Biochemist: How does a nanobody grip a surface that mixes exposed strand backbone, greasy side chains and scattered charges? The target is a cyanobacterial coenzyme PQQ synthesis protein.

Target sequence: MLELTTKIVQKEDLIAANLGNEVMMMSLETDNYFALDSVGSEIWHLIQHPVTIAEICAALQERYAVSADTCLADTQAFLQRMIDEKVAHVVES

Starting nanobody, numbered sequentially: QVQLQESGGGLVQAGGSLRLSCAKSGRNVSLRIMGWFRQAPGKEREFVAAIRLSDGVTNYADSVKGRFTILRDKGMNTAYLQMNSLEPEDTAVYYCAAIKDDDSFLAPFGFWGQGTQVTVSS

Predicted starting complex, target first:
């Protein structure tokens, strides 16, 4: 379960590229190619270094008119997809 | 079912040019991104080029920048890959692929063609 204090970071050695403001990437482990939308790409850039879900939500709420509950739910769902695709992982503390 | 079909492959001498085409058929599904990938024998599949259909923004692998151009038609049903200054290292099966236009935060290249062979001889 992803919690507000959970830290997430990009997996190392990913092949990623920009398509305008959006990120495309290949997961080497799952051999899948995909693209992130604009909000997903912002989250992706935030997790270049380990950050908590709380920090991600705070950054998103500075830019978007979104409730804390909605921001958390959407961020959790997105990050779970990134973990499932093996392009991001939880940092154990 | 959505189908992508590549055409335009073949044998060409180094320094030559080819234009690949990728046509979408089947179900009326809107596409967001179309791209080209390639796989040489014994190697992993690699990204070549992509275009966002709504505004035409592109990206290219470093190995093809300046030599290849991805284009789209106005109907957004066809993508092209213009390949100039071809080198033997460009020899591969070239695949067209596409991302469906939906509300996903993360969307896979979920539609793939069967591939077309490009062979560049010295």

Structural biologist: It has to replace the water it displaces with suitable hydrogen bonds and nonpolar contacts. All the structures and binding changes here come from computation, not measurement.

Biochemist: In the binder's CDR2, Asn59 rests on target Asn18 and hydrogen-bonds to its backbone. Is predicted binding lower or higher after N59I?

Structural biologist: Neither; essentially the same, so the parent sequence stays. Isoleucine gives up the bond but meets target Ala17 and Leu19, perhaps an even trade.

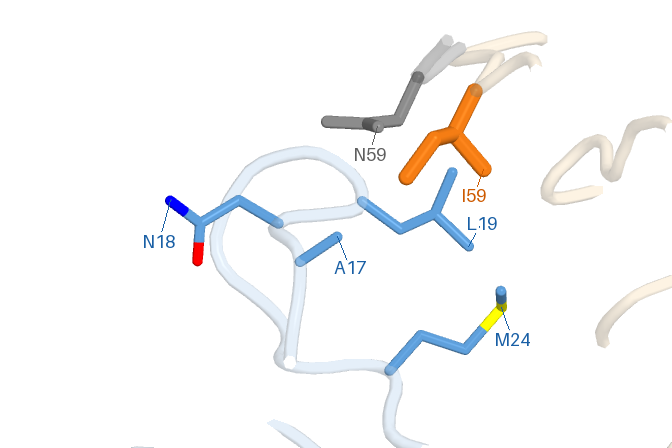
N59I near target Ala17, Asn18, Leu19 and Met24, with the old side chain gray, the new one orange and target residues blue. In every panel, a dashed line is a polar contact in that particular model; the text follows the consensus of the predictions, so the two can differ.

Biochemist: CDR1's Arg32 forms a salt bridge with target Glu22, while CDR3's Phe109 lies against target Tyr33 and bonds to it backbone to backbone. Should I expect R32K with F109M to boost binding?

Structural biologist: No, expect a steep decline. Lysine keeps the bridge, but Met109 only grazes Tyr33, and binder Arg45 loses that residue too. The pose seems to shift, though neither mutation can be singled out.

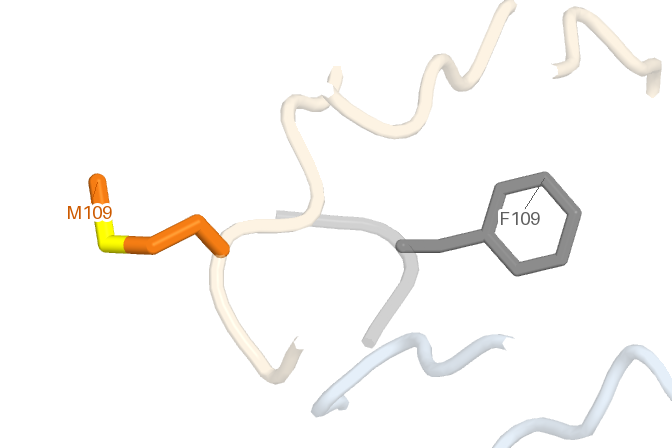
F109M, with the old binder overlaid on the new pose.

Biochemist: Does T58W improve predicted binding? This CDR2 threonine just brushes target Leu19.

Structural biologist: No, it's roughly neutral and isn't kept. Tryptophan hardly reaches Leu19 either, so its bulk probably goes unused.

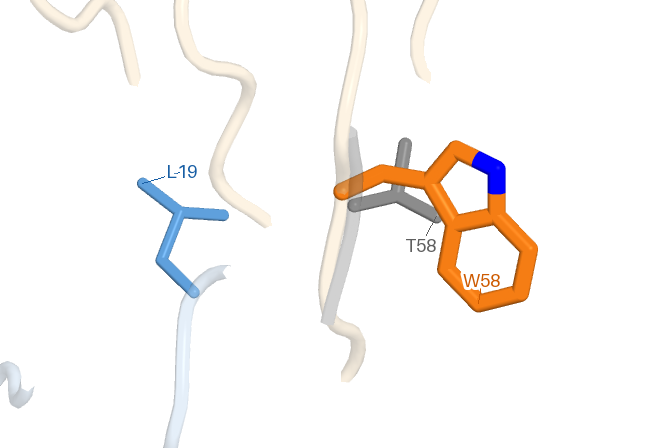
T58W beside target Leu19.

Biochemist: CDR3's Ala107 shares a backbone hydrogen bond with target Ala35. Is computed binding lower or higher after A107G?

Structural biologist: Higher, and the mutation joins the parent sequence. The bond survives, and contacts appear elsewhere, including binder Phe105 with target Gly40. Glycine's flexibility may let the loop settle better against the strand.

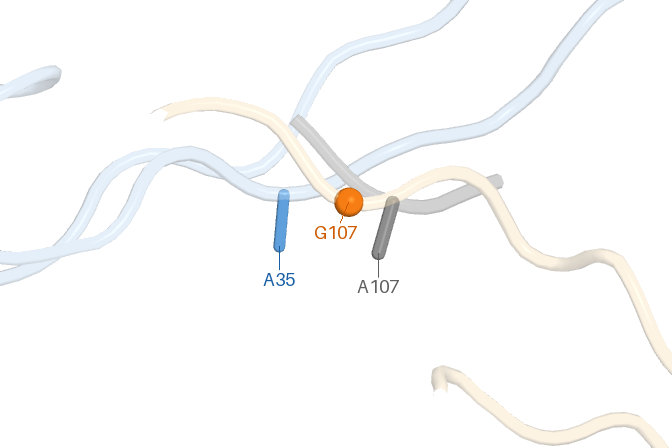
A107G beside target Ala35.

Biochemist: Binder Arg32 now touches target Asp37 as well as Glu22, and CDR2's Val57 covers target Leu19 and Gly20. Should I expect a boost from R32S with V57M?

Structural biologist: No, expect a large drop. The complex can't be modelled reliably, so there are no new contacts to read. Serine cannot form the salt bridge, but methionine could share the blame.

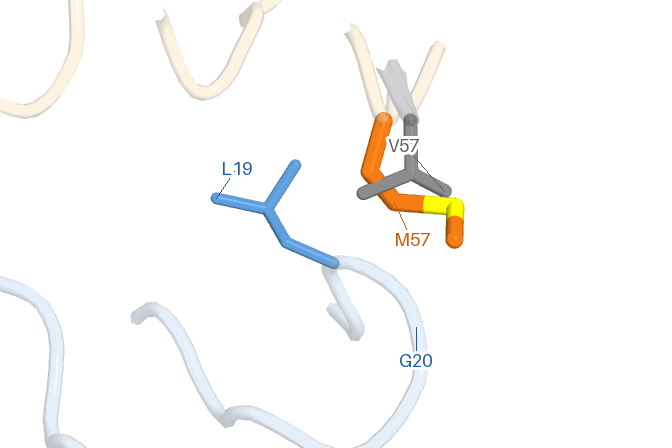
V57M near target Leu19 and Gly20.

Biochemist: Does F109I, at the binder ring lying on target Tyr33, improve predicted binding?

Structural biologist: No, it makes binding much worse. Ile109 scarcely meets Tyr33, and the backbone bonds from both binder positions 109 and 45 to that tyrosine vanish. Branching close to the backbone may disturb this pairing.

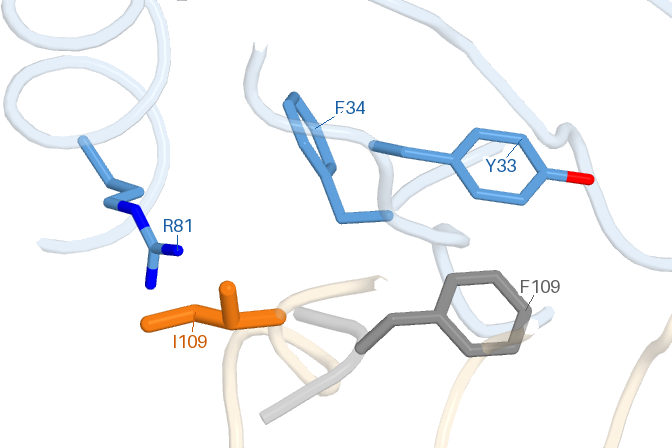
F109I near target Tyr33, Phe34 and Arg81.

Biochemist: Next is R32Y, replacing Glu22's salt-bridge partner, with F105P. That CDR3 phenylalanine bonds to target Asp37's backbone and nestles among Val39, Gly40, Ile43, Asp74 and Phe78. Is modelled binding lower or higher?

Structural biologist: Far lower. Tyr32 offers Glu22 only a hydrogen bond, and Pro105 keeps the backbone bond but leaves the pocket unfilled. Either loss could matter.

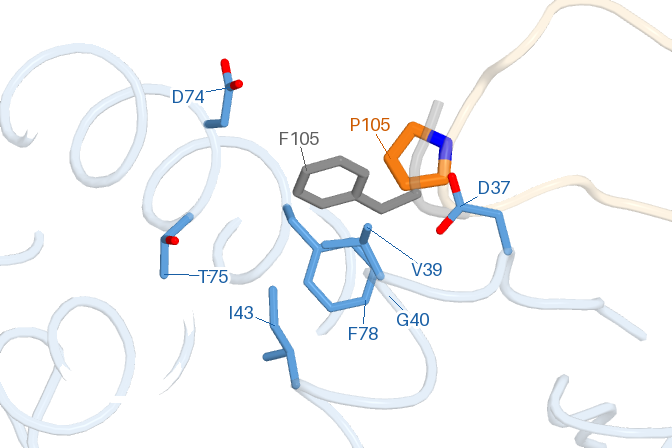
F105P among target Asp37, Val39, Ile43, Asp74 and Phe78.

Biochemist: Should I expect F105N, alone in that same pocket, to boost binding?

Structural biologist: No, expect no change, and the parent sequence keeps phenylalanine. Asparagine retains the backbone bond, touches target Phe78 and adds a hydrogen bond to Asp37, which may offset the lost ring.

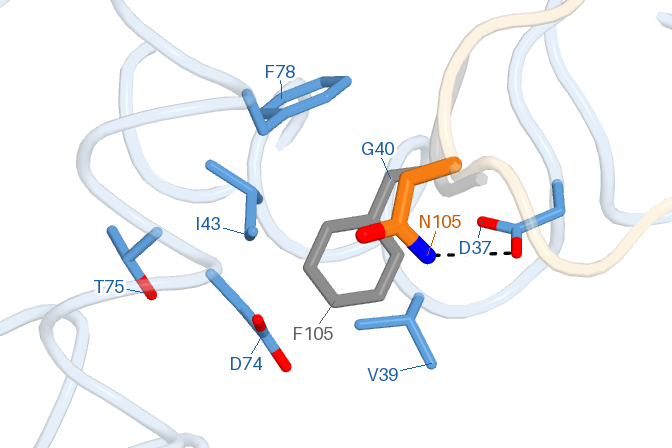
F105N among target Asp37, Val39, Ile43, Asp74 and Phe78.

Biochemist: CDR2's Ala50 sits against target Met24. Does A50V improve binding?

Structural biologist: No, it's predicted to be roughly neutral, so alanine stays. Valine also reaches target Leu19, but binder Val57 and Asn59 lose contacts with Gly20 and Met24, possibly cancelling the gain.

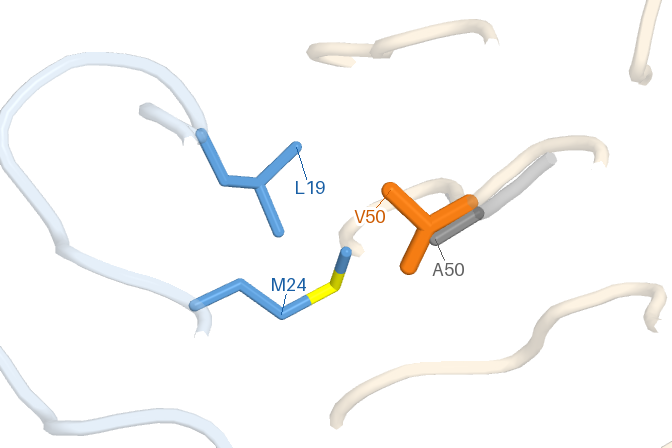
A50V beside target Leu19 and Met24.

Biochemist: Is binding lower or higher after F105W with G110D? Binder Phe105 occupies the pocket by Phe78, while Gly110, also in CDR3, makes no lasting contact.

Structural biologist: Higher in the prediction, and both are carried forward. Tryptophan keeps the backbone bond and extends to target Leu60 and Thr75, while Asp110 stays clear of the target. Fuller packing is a plausible reason, but the two mutations aren't separated.

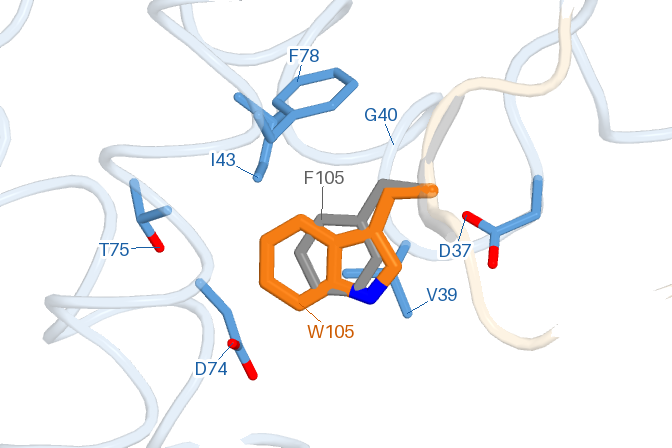
F105W among target Asp37, Ile43, Asp74, Thr75 and Phe78.

Biochemist: CDR3's Leu106 leans into target Phe34, Leu36, Phe78 and Arg81. Should I expect a boost from L106N together with A50L, beside Met24?

Structural biologist: No, a sharp decline is likely. Asn106 makes only glancing contacts, and although Leu50 adds Leu19, binder Phe47 comes off Met24. A polar amide probably suits that greasy patch poorly, and Leu50 may crowd its neighbours.

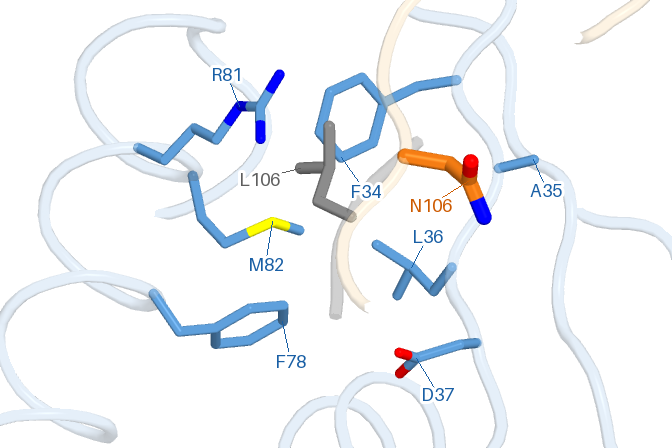
L106N near target Phe34, Leu36, Phe78 and Arg81.

Biochemist: CDR3's Asp103 skims target Asp37, and binder Phe109 still pairs with Tyr33. Does D103G with F109M improve predicted binding?

Structural biologist: No, it's about even, and neither is kept. Gly103 remains peripheral, while this time Met109 preserves both the packing and the backbone bond with Tyr33. So the ring isn't indispensable; methionine's fit apparently depends on the surrounding sequence.

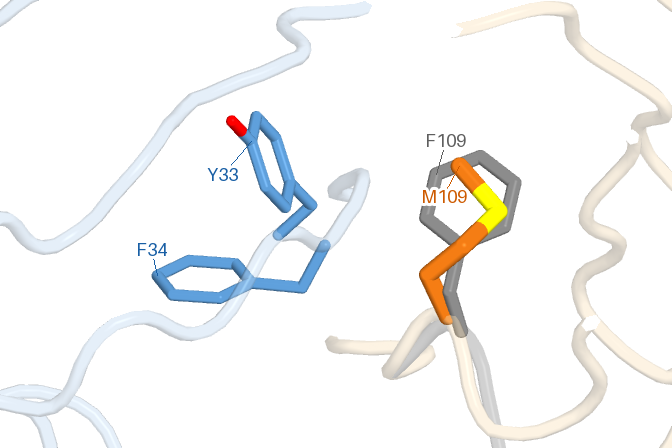
F109M beside target Tyr33 and Phe34.

Biochemist: Is computed binding lower or higher after V57F, where the binder covers target Leu19 and Gly20?

Structural biologist: Lower. Phenylalanine touches the same residues, so the contacts don't explain the decline.

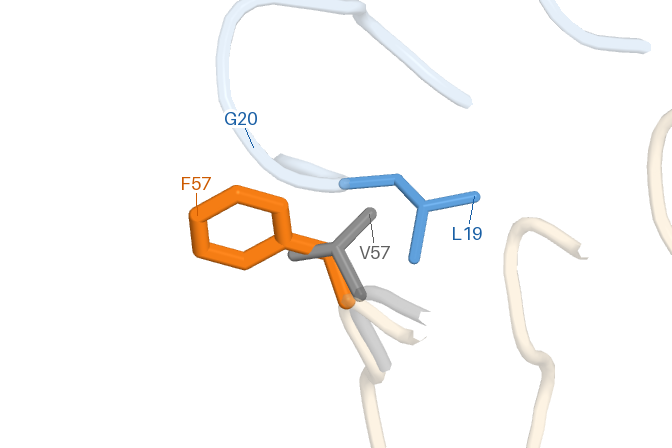
V57F beside target Leu19 and Gly20.

Biochemist: CDR1's Ile33 also presses on target Leu19. Should I expect I33A to boost binding?

Structural biologist: No, expect a large decline. Alanine hardly reaches Leu19, and binder Arg32 leaves Glu22 for the backbone of target Ala35. Isoleucine probably both covers the leucine and helps position its neighbour.

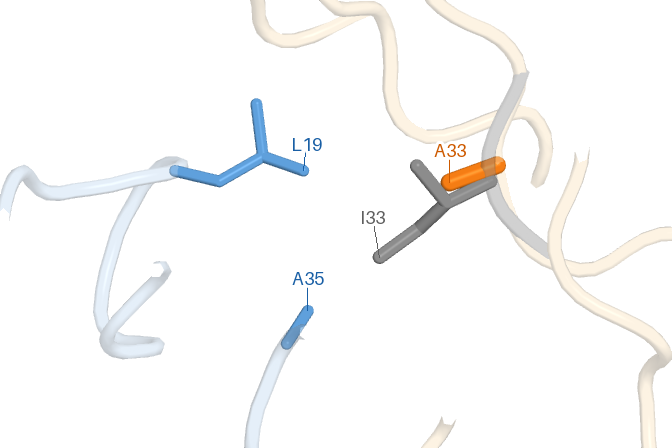
I33A near target Leu19 and Ala35.

Biochemist: In CDR3, Ile99 contacts target Ala35, and Leu106 fills the patch around Phe34 and Leu36. Does I99V with L106A improve binding?

Structural biologist: No, the prediction is worse. Val99 nearly loses Ala35, and Ala106 retains only Phe78. Both trims remove nonpolar contact, so either may contribute.

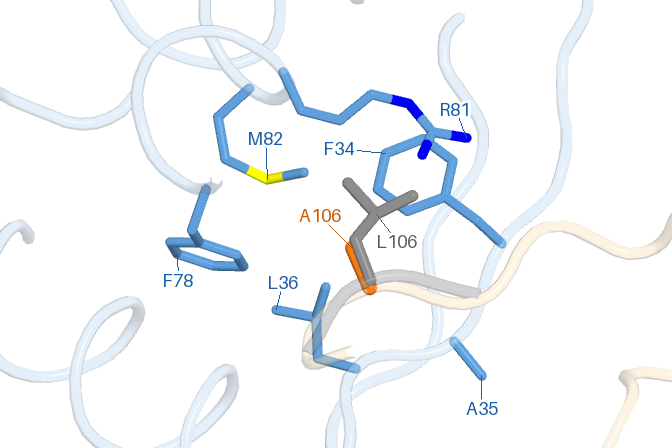
L106A near target Phe34, Leu36, Phe78 and Arg81.

Biochemist: Binder Trp105 spans the pocket from target Val39 to Phe78. Is predicted binding lower or higher after W105P?

Structural biologist: Lower. Proline holds the Asp37 backbone bond but packs only against Phe78, which binder Leu106 now loses. It seems to supply neither a large ring's coverage nor asparagine's extra hydrogen bond.

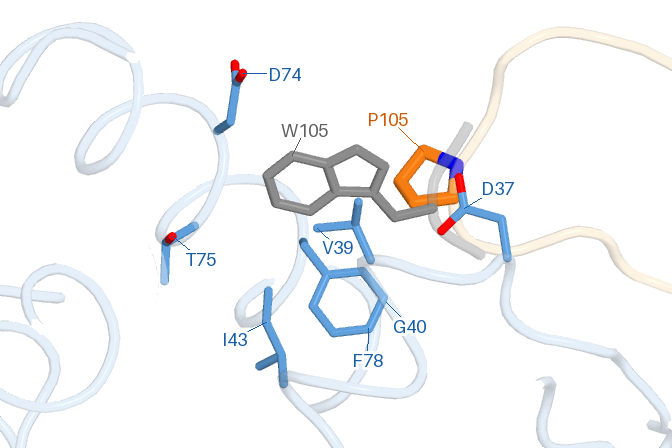
W105P among target Asp37, Val39, Ile43, Thr75 and Phe78.

Biochemist: CDR3's Pro108 has only faint contact with target Tyr33, Phe34 and Arg81. Should I expect P108K to boost binding?

Structural biologist: Yes, a boost is likely, and it's kept. Lysine lies along target Asn32 and Phe34 and forms a salt bridge with Glu85. Binder Ser104 also gains a hydrogen bond to Arg81, and Arg45 one to Asp31's backbone. A long, positively tipped chain appears to suit a nonpolar stretch ending in an acid.

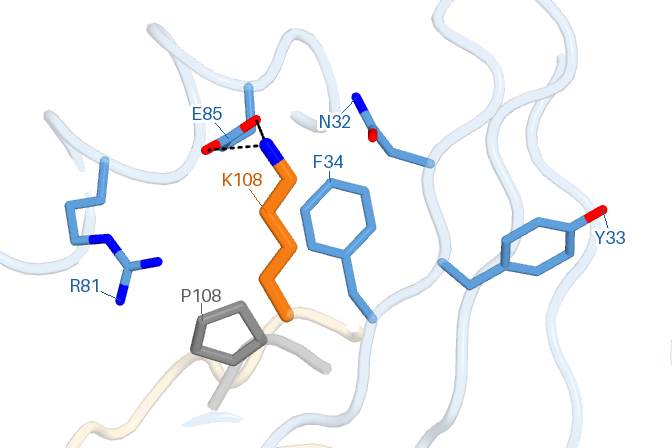
P108K among target Asn32, Tyr33, Phe34, Arg81 and Glu85.

Biochemist: Which design comes out best overall?

Structural biologist: The one carrying F105W, A107G, P108K and G110D, all in CDR3. It is predicted to bind far better than the start, with a confidently modelled interface.

Final sequence: QVQLQESGGGLVQAGGSLRLSCAKSGRNVSLRIMGWFRQAPGKEREFVAAIRLSDGVTNYADSVKGRFTILRDKGMNTAYLQMNSLEPEDTAVYYCAAIKDDDSWLGKFDFWGQGTQVTVSS

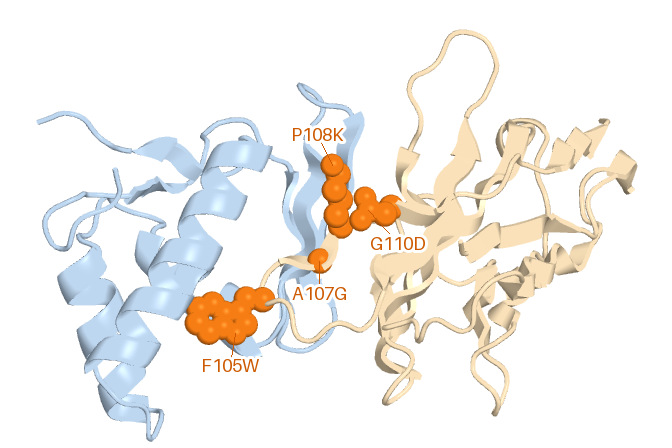
The final complex, with the target pale blue, the binder pale orange and side chains that differ from the start as orange spheres.

Biochemist: So what does this target want from a binder?

Structural biologist: The predictions favor a CDR3 whose positions 105, 107 and 109 pair with the backbone of target Asp37, Ala35 and Tyr33. Along it, they favor tryptophan at 105 (introduced alongside Asp110), leucine at 106 on the greasy patch, glycine at 107, lysine at 108 facing Glu85, and phenylalanine at 109, where methionine works only in some contexts.

Elsewhere, the best model has binder Ile33 covering target Leu19, Arg32 and Arg52 pairing with Glu22, and framework Phe37, Arg45 and Trp112 gathered around Tyr33. Extra bulk at 50, 57 or 58 brings no predicted gain. Avoid alanine at 33, phenylalanine at 57, proline at 105 and isoleucine at 109. Removing the charge at 32 or the leucine at 106 also looks risky, though that evidence comes only from paired mutations.